# Substitutions in a minibinder against a TnsA endonuclease domain protein

The target is a bacterial TnsA endonuclease C-terminal domain-containing protein.

Target sequence: KKKLAEDWDKLKPKFRAAHRYAADKGWKFKIISETRLYDQYWENINFLKKFRRSHIDAVDQQLLLDTLQKLGQSTINQLPAHLFKDKTNVLKGIHQVWALVAKRMIACDLYCPLTAETVIWVNQNDAFVRNI

Starting binder: MTNYIRLERTRPAPRFRTLLIPFRASDRGNRPAAERRAARAVRAYLRRSGEPSAAAFRELLELALVLLRVVLDS

Predicted structure:
């Protein structure tokens, strides 16, 4: 354990420089274990399960998908805000967007934490692999 | 076992913001193989994210190889 502390001291300056180098190029650098990577994916899947059976108004669904297709991409919070002016309808729209993600009509990167800023696009129905 | 260099875009841009480059301790004994694997990951990411240009590949590969060296030189 004390051996690890000494190695940590040697490695820390290198990692700080590496973080700055990546940041200067527009990237956030981390090291992540295979176990933690799968935990993130599972957490996202579990979050989306709550929306799997949610009702989506048919008119809202068509409007959300058509608009997203025209835009190419958007985010969870921005897409409903584009379409609805009323705060209540925007919140309902956000819920419906998550439901569309759960139903695989809208796609996102499931290896990132899912937030209001999560980037979304219309699912192109690629049944092939999402492995790394 | 297997760990990943995780690179996440900080600016609004492509559909996929996260590039994952796998590495293991045993790669210290075979760096060319680890570098080829990193190159494949970069190319796949750029294709998936819609940015497959030679300039983007060279730039991102350079970053990937620097970071790979850092994690393997521990």
């Amino acid at each position: 354990k004390k051996k690890l502390a000494e190695d940590w001291d040697k490695l820390k300056p290198k990692f700080r420089a590496a973080h700055r180098y990546a940041a200067d190029k527009g990237w956030k650098f981390k090291i992540i274990s295979e176990t933690r990577l799968y935990d993130q994916y599972w957490e996202n899947i579990n979050f989306l399960k709550k929306f799997r059976r949610s009702h989506i108004d048919a008119v809202d669904q068509q409007l959300l998908l058509d608009t997203l297709q025209k835009l190419g991409q958007s985010t969870i919070n921005q897409l409903p805000a584009h379409l609805f002016k009323d705060k209540t309808n925007v919140l309902k729209g956000i819920h419906q967007v998550w439901a569309l993600v759960a139903k695989r009509m809208i796609a996102c990167d499931l290896y990132c934490p899912l937030t209001a800023e999560t980037v979304i696009w219309v699912n192109q129905n690629d049944a092939f692999v999402r492995n790394i | 076992m297997t760990n990943y260099i995780r690179l996440e875009r900080t600016r609004p841009a492509p559909r996929f913001r996260t590039l994952l480059i796998p590495f293991r301790a045993s790669d210290r004994g075979n760096r060319p193989a680890a570098e080829r694997r990193a190159a494949r990951a970069v190319r796949a990411y750029l294709r998936r994210s819609g940015e497959p240009s030679a300039a983007a590949f060279r730039e991102l590969l350079e970053l990937a190889l620097v970071l790979l060296r850092v994690v393997l030189d521990s």

All structures and changes in binding described here are computed predictions, not measurements.

## 1. T2I/E62R/V70A

With T2I/E62R/V70A, the binder is predicted to bind about as tightly as the starting design, which remains the best so far. In a loop, I2 keeps the backbone hydrogen bond to target E34 and adds packing against it. In helix 3, R62 only grazes target Y21, as the glutamate did, while the small A70 loses valine's packing against target F15 and A18. Gains and losses may offset each other.

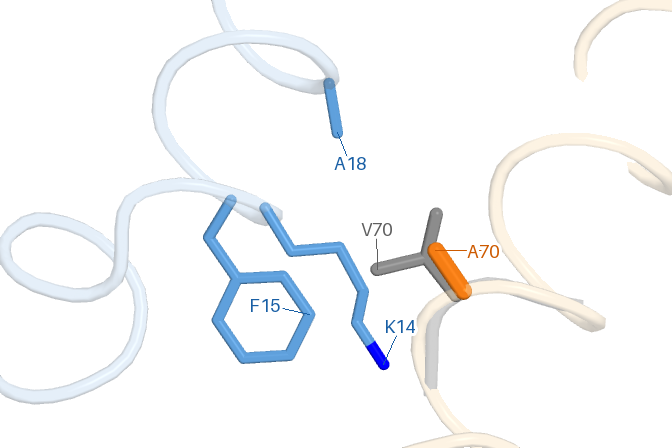
V70A beside target K14, F15 and A18, with the old side chain gray, the new one orange and target residues blue. These views use one predicted model apiece and draw its polar contacts as dashes; only those that persist from model to model count as bonds in the text.

## 2. R6H/T10K/Y45F

R6H/T10K/Y45F leaves predicted binding essentially unchanged. In strand 1, H6 still pairs with the backbone of target K30, but loses arginine's hydrogen bond to target Y111. Loop residue K10 keeps its backbone bond to target G26 while giving up threonine's side-chain bond there. In helix 2, F45 lies against target W27 as tyrosine did. The lost bonds appear dispensable.

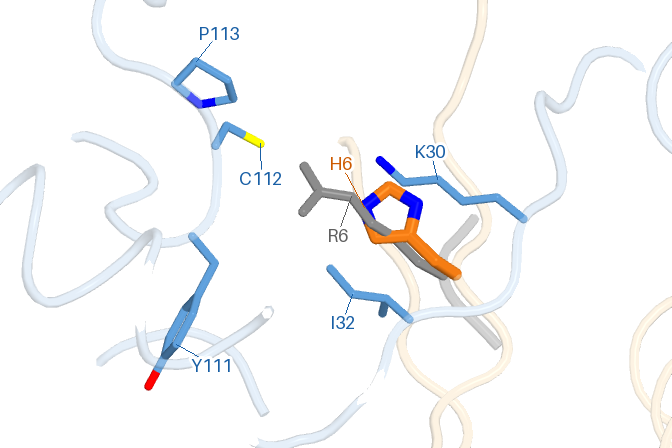
R6H with target K30, I32 and Y111.

## 3. E62Q

E62Q makes no appreciable difference to predicted binding. Glutamine, like glutamate, only brushes target Y21, so removing the charge probably matters little. A new hydrogen bond from the backbone of binder D73 to target K14 brings no evident benefit.

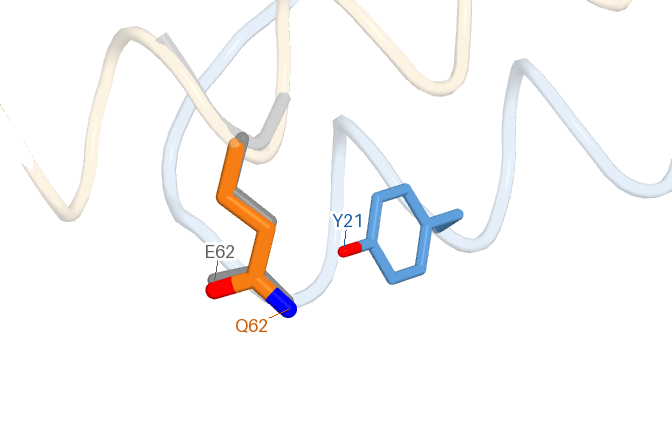
E62Q next to target Y21.

## 4. T10Y

The T10Y design is predicted to bind much like the starting one. The ring extends the packing to target A23 but loses threonine's side-chain hydrogen bond to target G26. The backbone bond to G26 survives, and may be what matters most here.

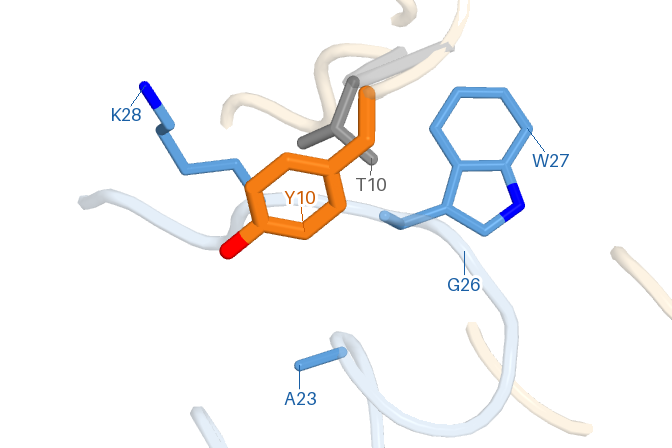
T10Y with target A23, G26, W27 and K28.

## 5. R6Y/E8A/E62K

Predicted binding holds steady with R6Y/E8A/E62K. Y6 loses the hydrogen bond to target Y111 but still rests on target K30 and I32, A8 keeps the backbone bond to target K28, and K62 stays peripheral. Strand pairing uses main-chain atoms, which likely explains this tolerance.

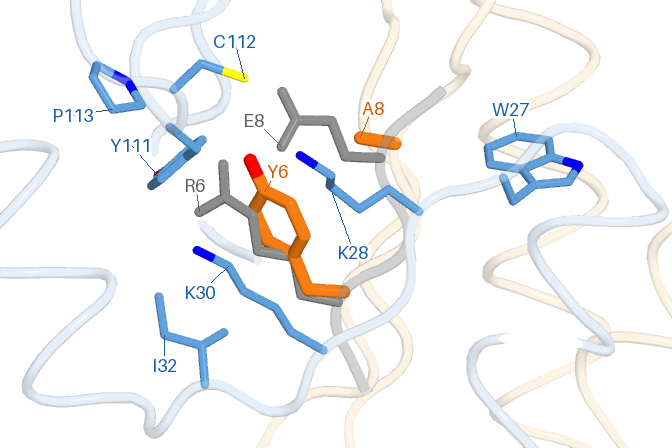
R6Y/E8A with target K28, K30, I32 and Y111.

## 6. L20V

L20V is neutral for predicted binding. In strand 2, leucine packs against target L37 and I132, whereas the shorter valine reaches only I132. Leucine's contact with L37 apparently contributes little.

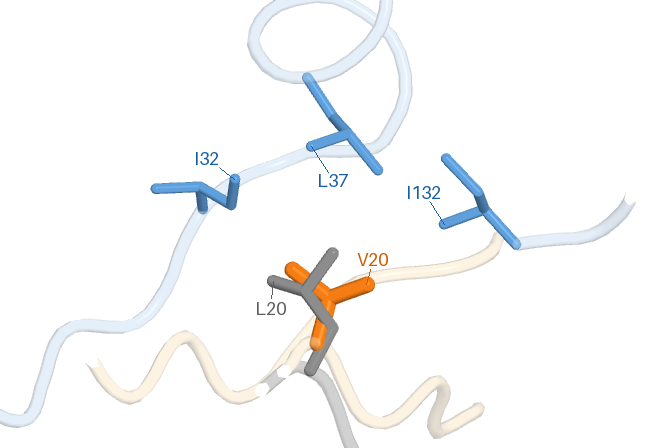
L20V near target I32, L37 and I132.

## 7. T2R/N30D/L67A

For T2R/N30D/L67A, the prediction is again about level with the starting design. R2 keeps the backbone bond to target E34 without forming a salt bridge, and loop position 30 makes no lasting target contact in either form. In helix 3, A67 retains target F29 but loses A18. This helix seems to tolerate some thinning of its packing.

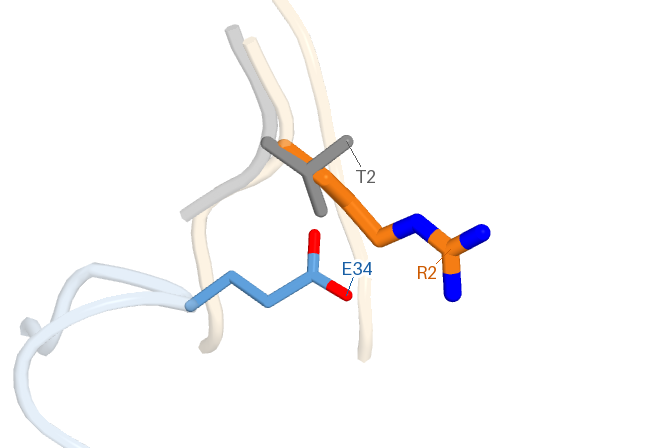
T2R beside target E34.

## 8. E62L

Predicted binding stays where it was with E62L. Leucine makes only the same glancing contact with target Y21. Charged, polar and hydrophobic residues have all behaved alike here, suggesting that position 62 lies at the margin of the interface.

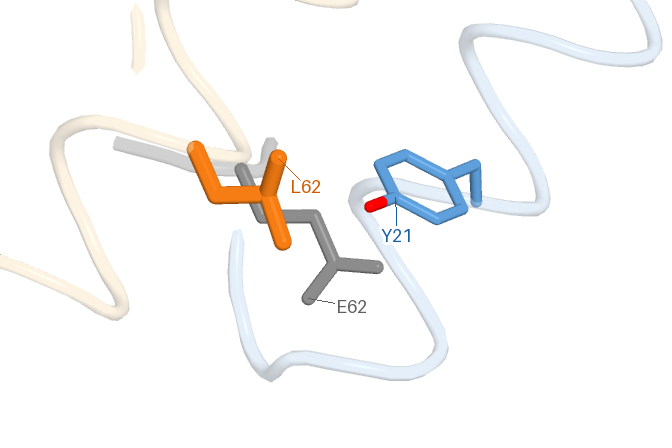
E62L next to target Y21.

## 9. L20F

L20F is predicted to bind more tightly and becomes the best design so far. Phenylalanine keeps leucine's contacts with target L37 and I132 and also reaches I32 and Y111. The ring probably fills a hydrophobic patch that leucine and valine cover only partly. The bond between binder D73 and target K14 also reappears, but it came without benefit in design 3.

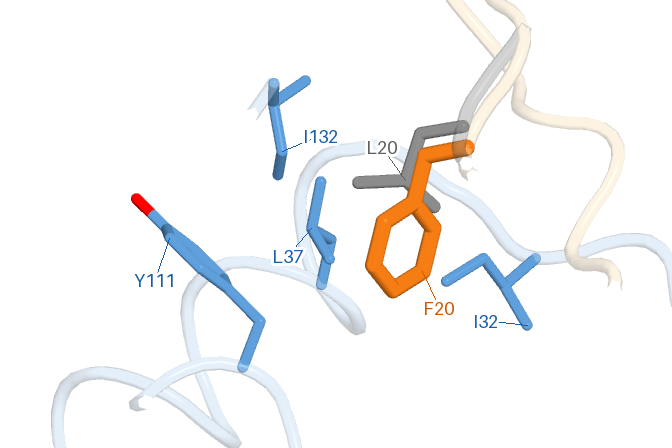
L20F among target I32, L37, Y111 and I132.

## 10. E8R/R17L/R48F

Adding E8R/R17L/R48F gives a design predicted to bind more weakly, so only L20F is carried forward. R8 keeps its backbone bond to target K28, though it puts a positive charge in a lysine-rich area. Loop residue L17 now packs against target W121, while binder R15 loses that contact and its hydrogen bond to target G72. In helix 2, F48 trades target F128 for D126 and V129. Either the charge or the altered loop could be responsible.

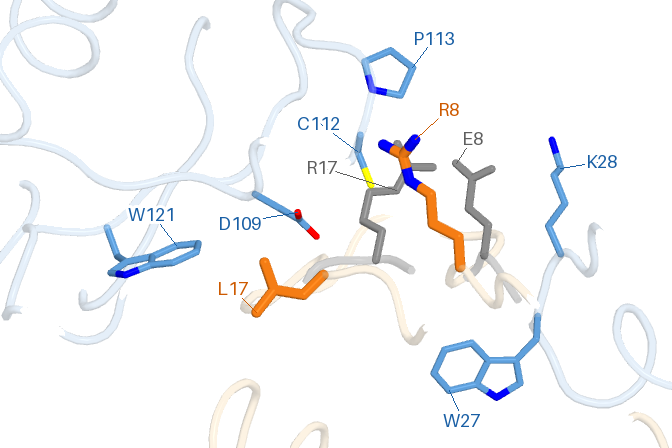
E8R/R17L with target W27, K28, D109 and W121.

## 11. R6K

With R6K, predicted binding matches the best design so far, which stays in place. Lysine preserves the backbone bond to target K30 and the packing on K30 and I32. Arginine's close approach to the like charge of K30 disappears, with no evident reward.

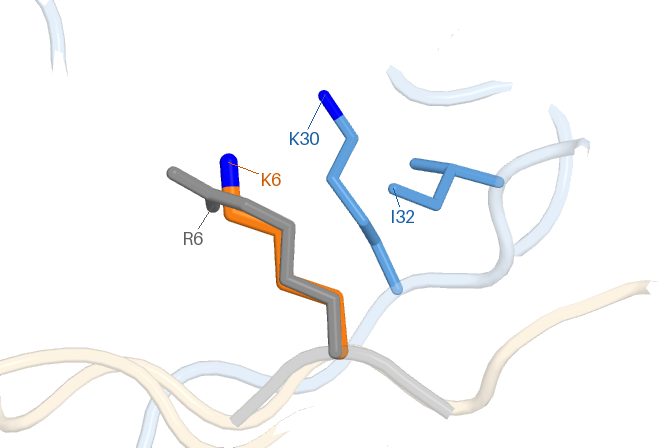
R6K with target K30 and I32.

## 12. T10K/P14G/V71I

T10K/P14G/V71I is predicted to bind more tightly, and all three substitutions join L20F. K10 keeps the backbone bond to target G26 but loses threonine's side-chain bond and its packing on target K28. In the same loop, G14 skims target Q73 and V119, where proline skimmed only V119. In helix 3, I71 packs on target I31 as valine did. The contacts do not explain the gain; a more flexible loop or the bulkier isoleucine might.

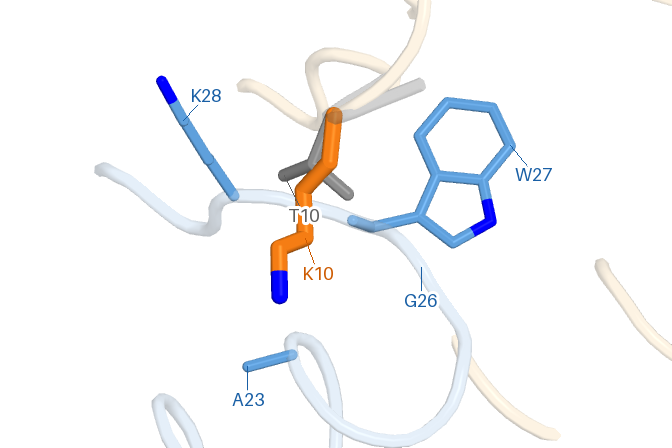
T10K with target A23, G26, W27 and K28.

## 13. K10T/G14P/F16P

K10T/G14P/F16P is predicted to bind far more weakly and is set aside. T10 recovers its side-chain bond to target G26, but P14 makes no stable contact, and P16 loses phenylalanine's packing against target D109 and W121. Two substitutions merely restore starting residues, which makes F16P the natural suspect, although it is not tested alone. Proline both removes the aromatic ring and constrains the loop.

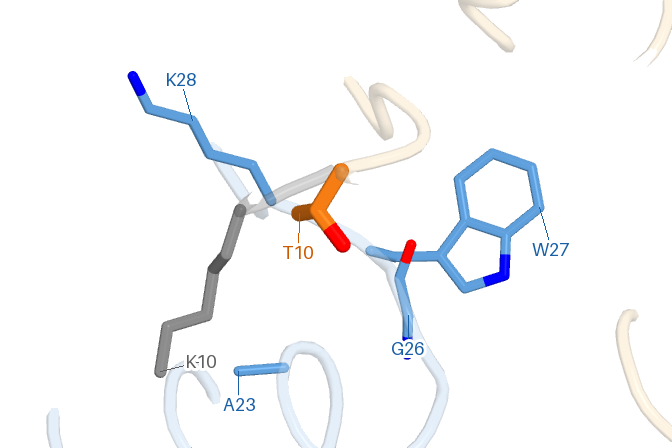
K10T with target A23, G26, W27 and K28.

## 14. L7H/L63I/I71L

The design carrying L7H/L63I/I71L is predicted to bind much more weakly than the best so far. In strand 1, H7 still touches target W27 and F29, but places a polar ring where leucine offered a hydrophobic surface. In helix 3, the β-branched I63 loses target A22 and W27, while L71 adds target F15. Poorer packing around W27 is a plausible cause, and a new salt bridge from binder E59 to target K25 does not rescue the design.

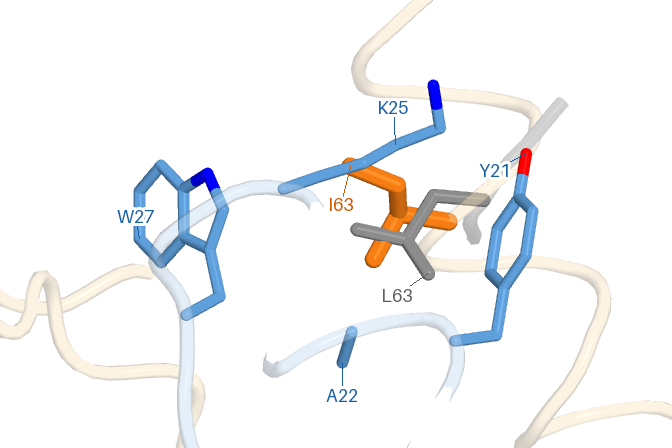
L63I with target Y21, A22, K25 and W27.

## 15. E8W

E8W alone is predicted to bind far more weakly. Tryptophan keeps the backbone bond to target K28 and adds packing on K28, F29 and K30, but binder R6 loses its packing on K30, and binder L63 loses target K25. Since alanine was tolerated in design 5, crowding by the large ring is a likelier explanation than the lost charge. Added contact need not mean a better fit.

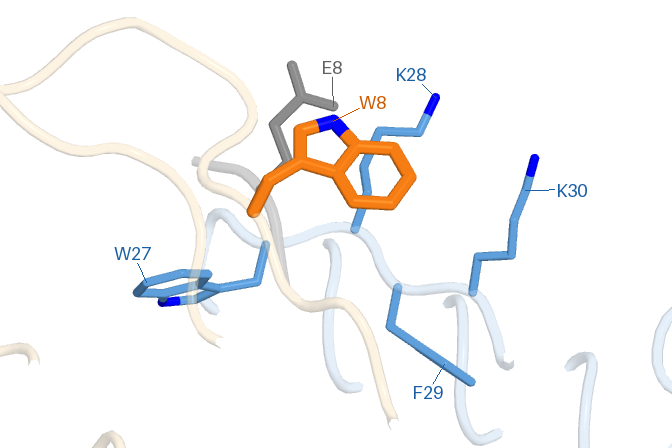
E8W against target K28, F29 and K30.

## 16. G14S/R15E/F20L

With G14S/R15E/F20L, the binder is also predicted to bind much more weakly. S14 has no persistent target contact, and its loop neighbor E15 exchanges arginine's hydrogen bond to target G72 for one to W121. L20 scarcely reaches target L37 and loses I32, Y111 and I132. Undoing L20F probably accounts for part of the drop, though the loop changes may contribute.

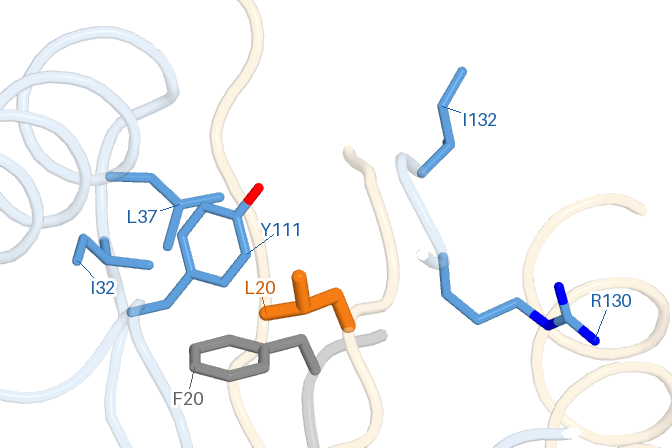
F20L among target I32, L37, Y111 and I132.

## 17. R9L/K10E/I71L

R9L/K10E/I71L is predicted to bind more weakly and is not kept. In strand 1, L9 packs on target W27 as arginine did. E10 keeps the backbone bond to target G26 and adds packing on K28, while L71 reaches target W8 and F15 as well as I31. These contacts offer no clear reason for the decline. I71L also appeared in design 14, but never on its own.

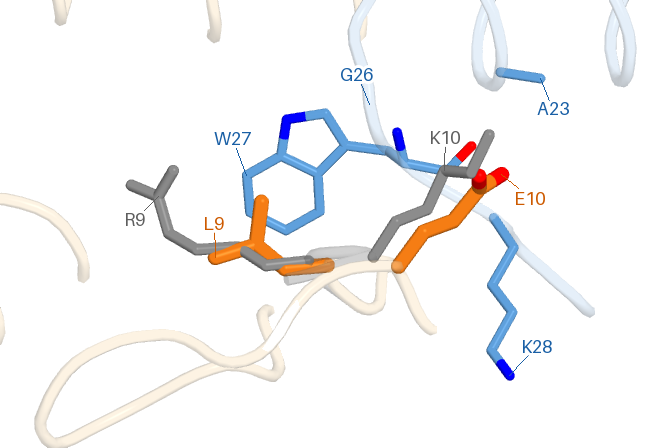
R9L/K10E with target G26, W27 and K28.

## 18. Y45W/R48D/L60G

The Y45W/R48D/L60G design is predicted to bind more tightly and becomes the best so far. In helix 2, W45 takes over tyrosine's packing on target W27, and D48 gives up a hydrogen bond to target N131. In helix 3, G60 loses leucine's contact with W27. Elsewhere, binder F16 gains target R130, and binder R17 gains packing on target V119 and a hydrogen bond to the E117 backbone. Tryptophan may use the room that glycine leaves, or the resettled loop may help; the effects cannot be separated.

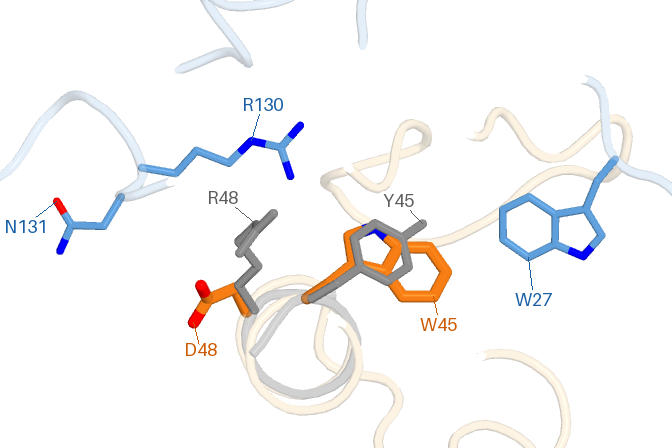
R48D/Y45W with target W27, R130 and N131.

## 19. F16Q

F16Q is predicted to bind far more weakly and is dropped. Phenylalanine packs against target D109, W121 and R130, whereas glutamine touches only V119. Binder R17 shifts onto W121 and binder T18 gains hydrogen bonds to D109, without compensating. A polar side chain seems a poor replacement for the ring, which supports the suspicion raised by design 13.

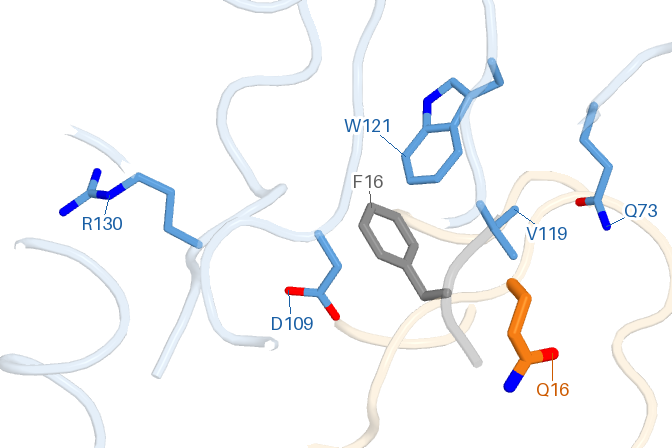
F16Q with target D109, V119, W121 and R130.

## The best design overall

Design 18 is the best overall. It carries T10K/P14G/L20F/Y45W/R48D/L60G/V71I and is predicted to bind far more tightly than the starting design, with a confidently modelled interface.

Final binder: MTNYIRLERKRPAGRFRTLFIPFRASDRGNRPAAERRAARAVRAWLRDSGEPSAAAFREGLELALVLLRVILDS

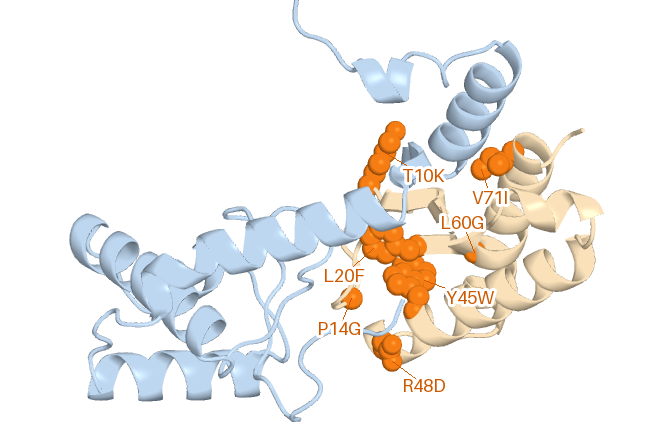
The final complex, with the target pale blue, the binder pale orange and side chains that differ from the start as orange spheres.

## What this target wants from a binder

The predicted interface is built on strand pairing: binder positions 2, 4, 6, 8 and 10 make backbone hydrogen bonds to target E34, I32, K30, K28 and G26. Positions 2, 6 and 10 accept varied side chains. At position 8 the predictions favor glutamate or a small residue, and argue against tryptophan and possibly arginine.

The clearest side-chain preferences are for phenylalanine at binder position 16, against target D109, W121 and R130, and at position 20, in the patch around target L37, Y111 and I132. Glutamine at 16 and smaller aliphatic residues at 20 fare worse.

On evidence from combined substitutions only, the predictions also favor hydrophobic cover for target W27 and F29 from binder L7, L63 and W45, isoleucine at 71 against target I31, and glycine at 14 followed by arginine at 15. They caution against histidine at 7, isoleucine at 63, proline at 16 and leucine at 71, while position 62 appears to offer little to gain.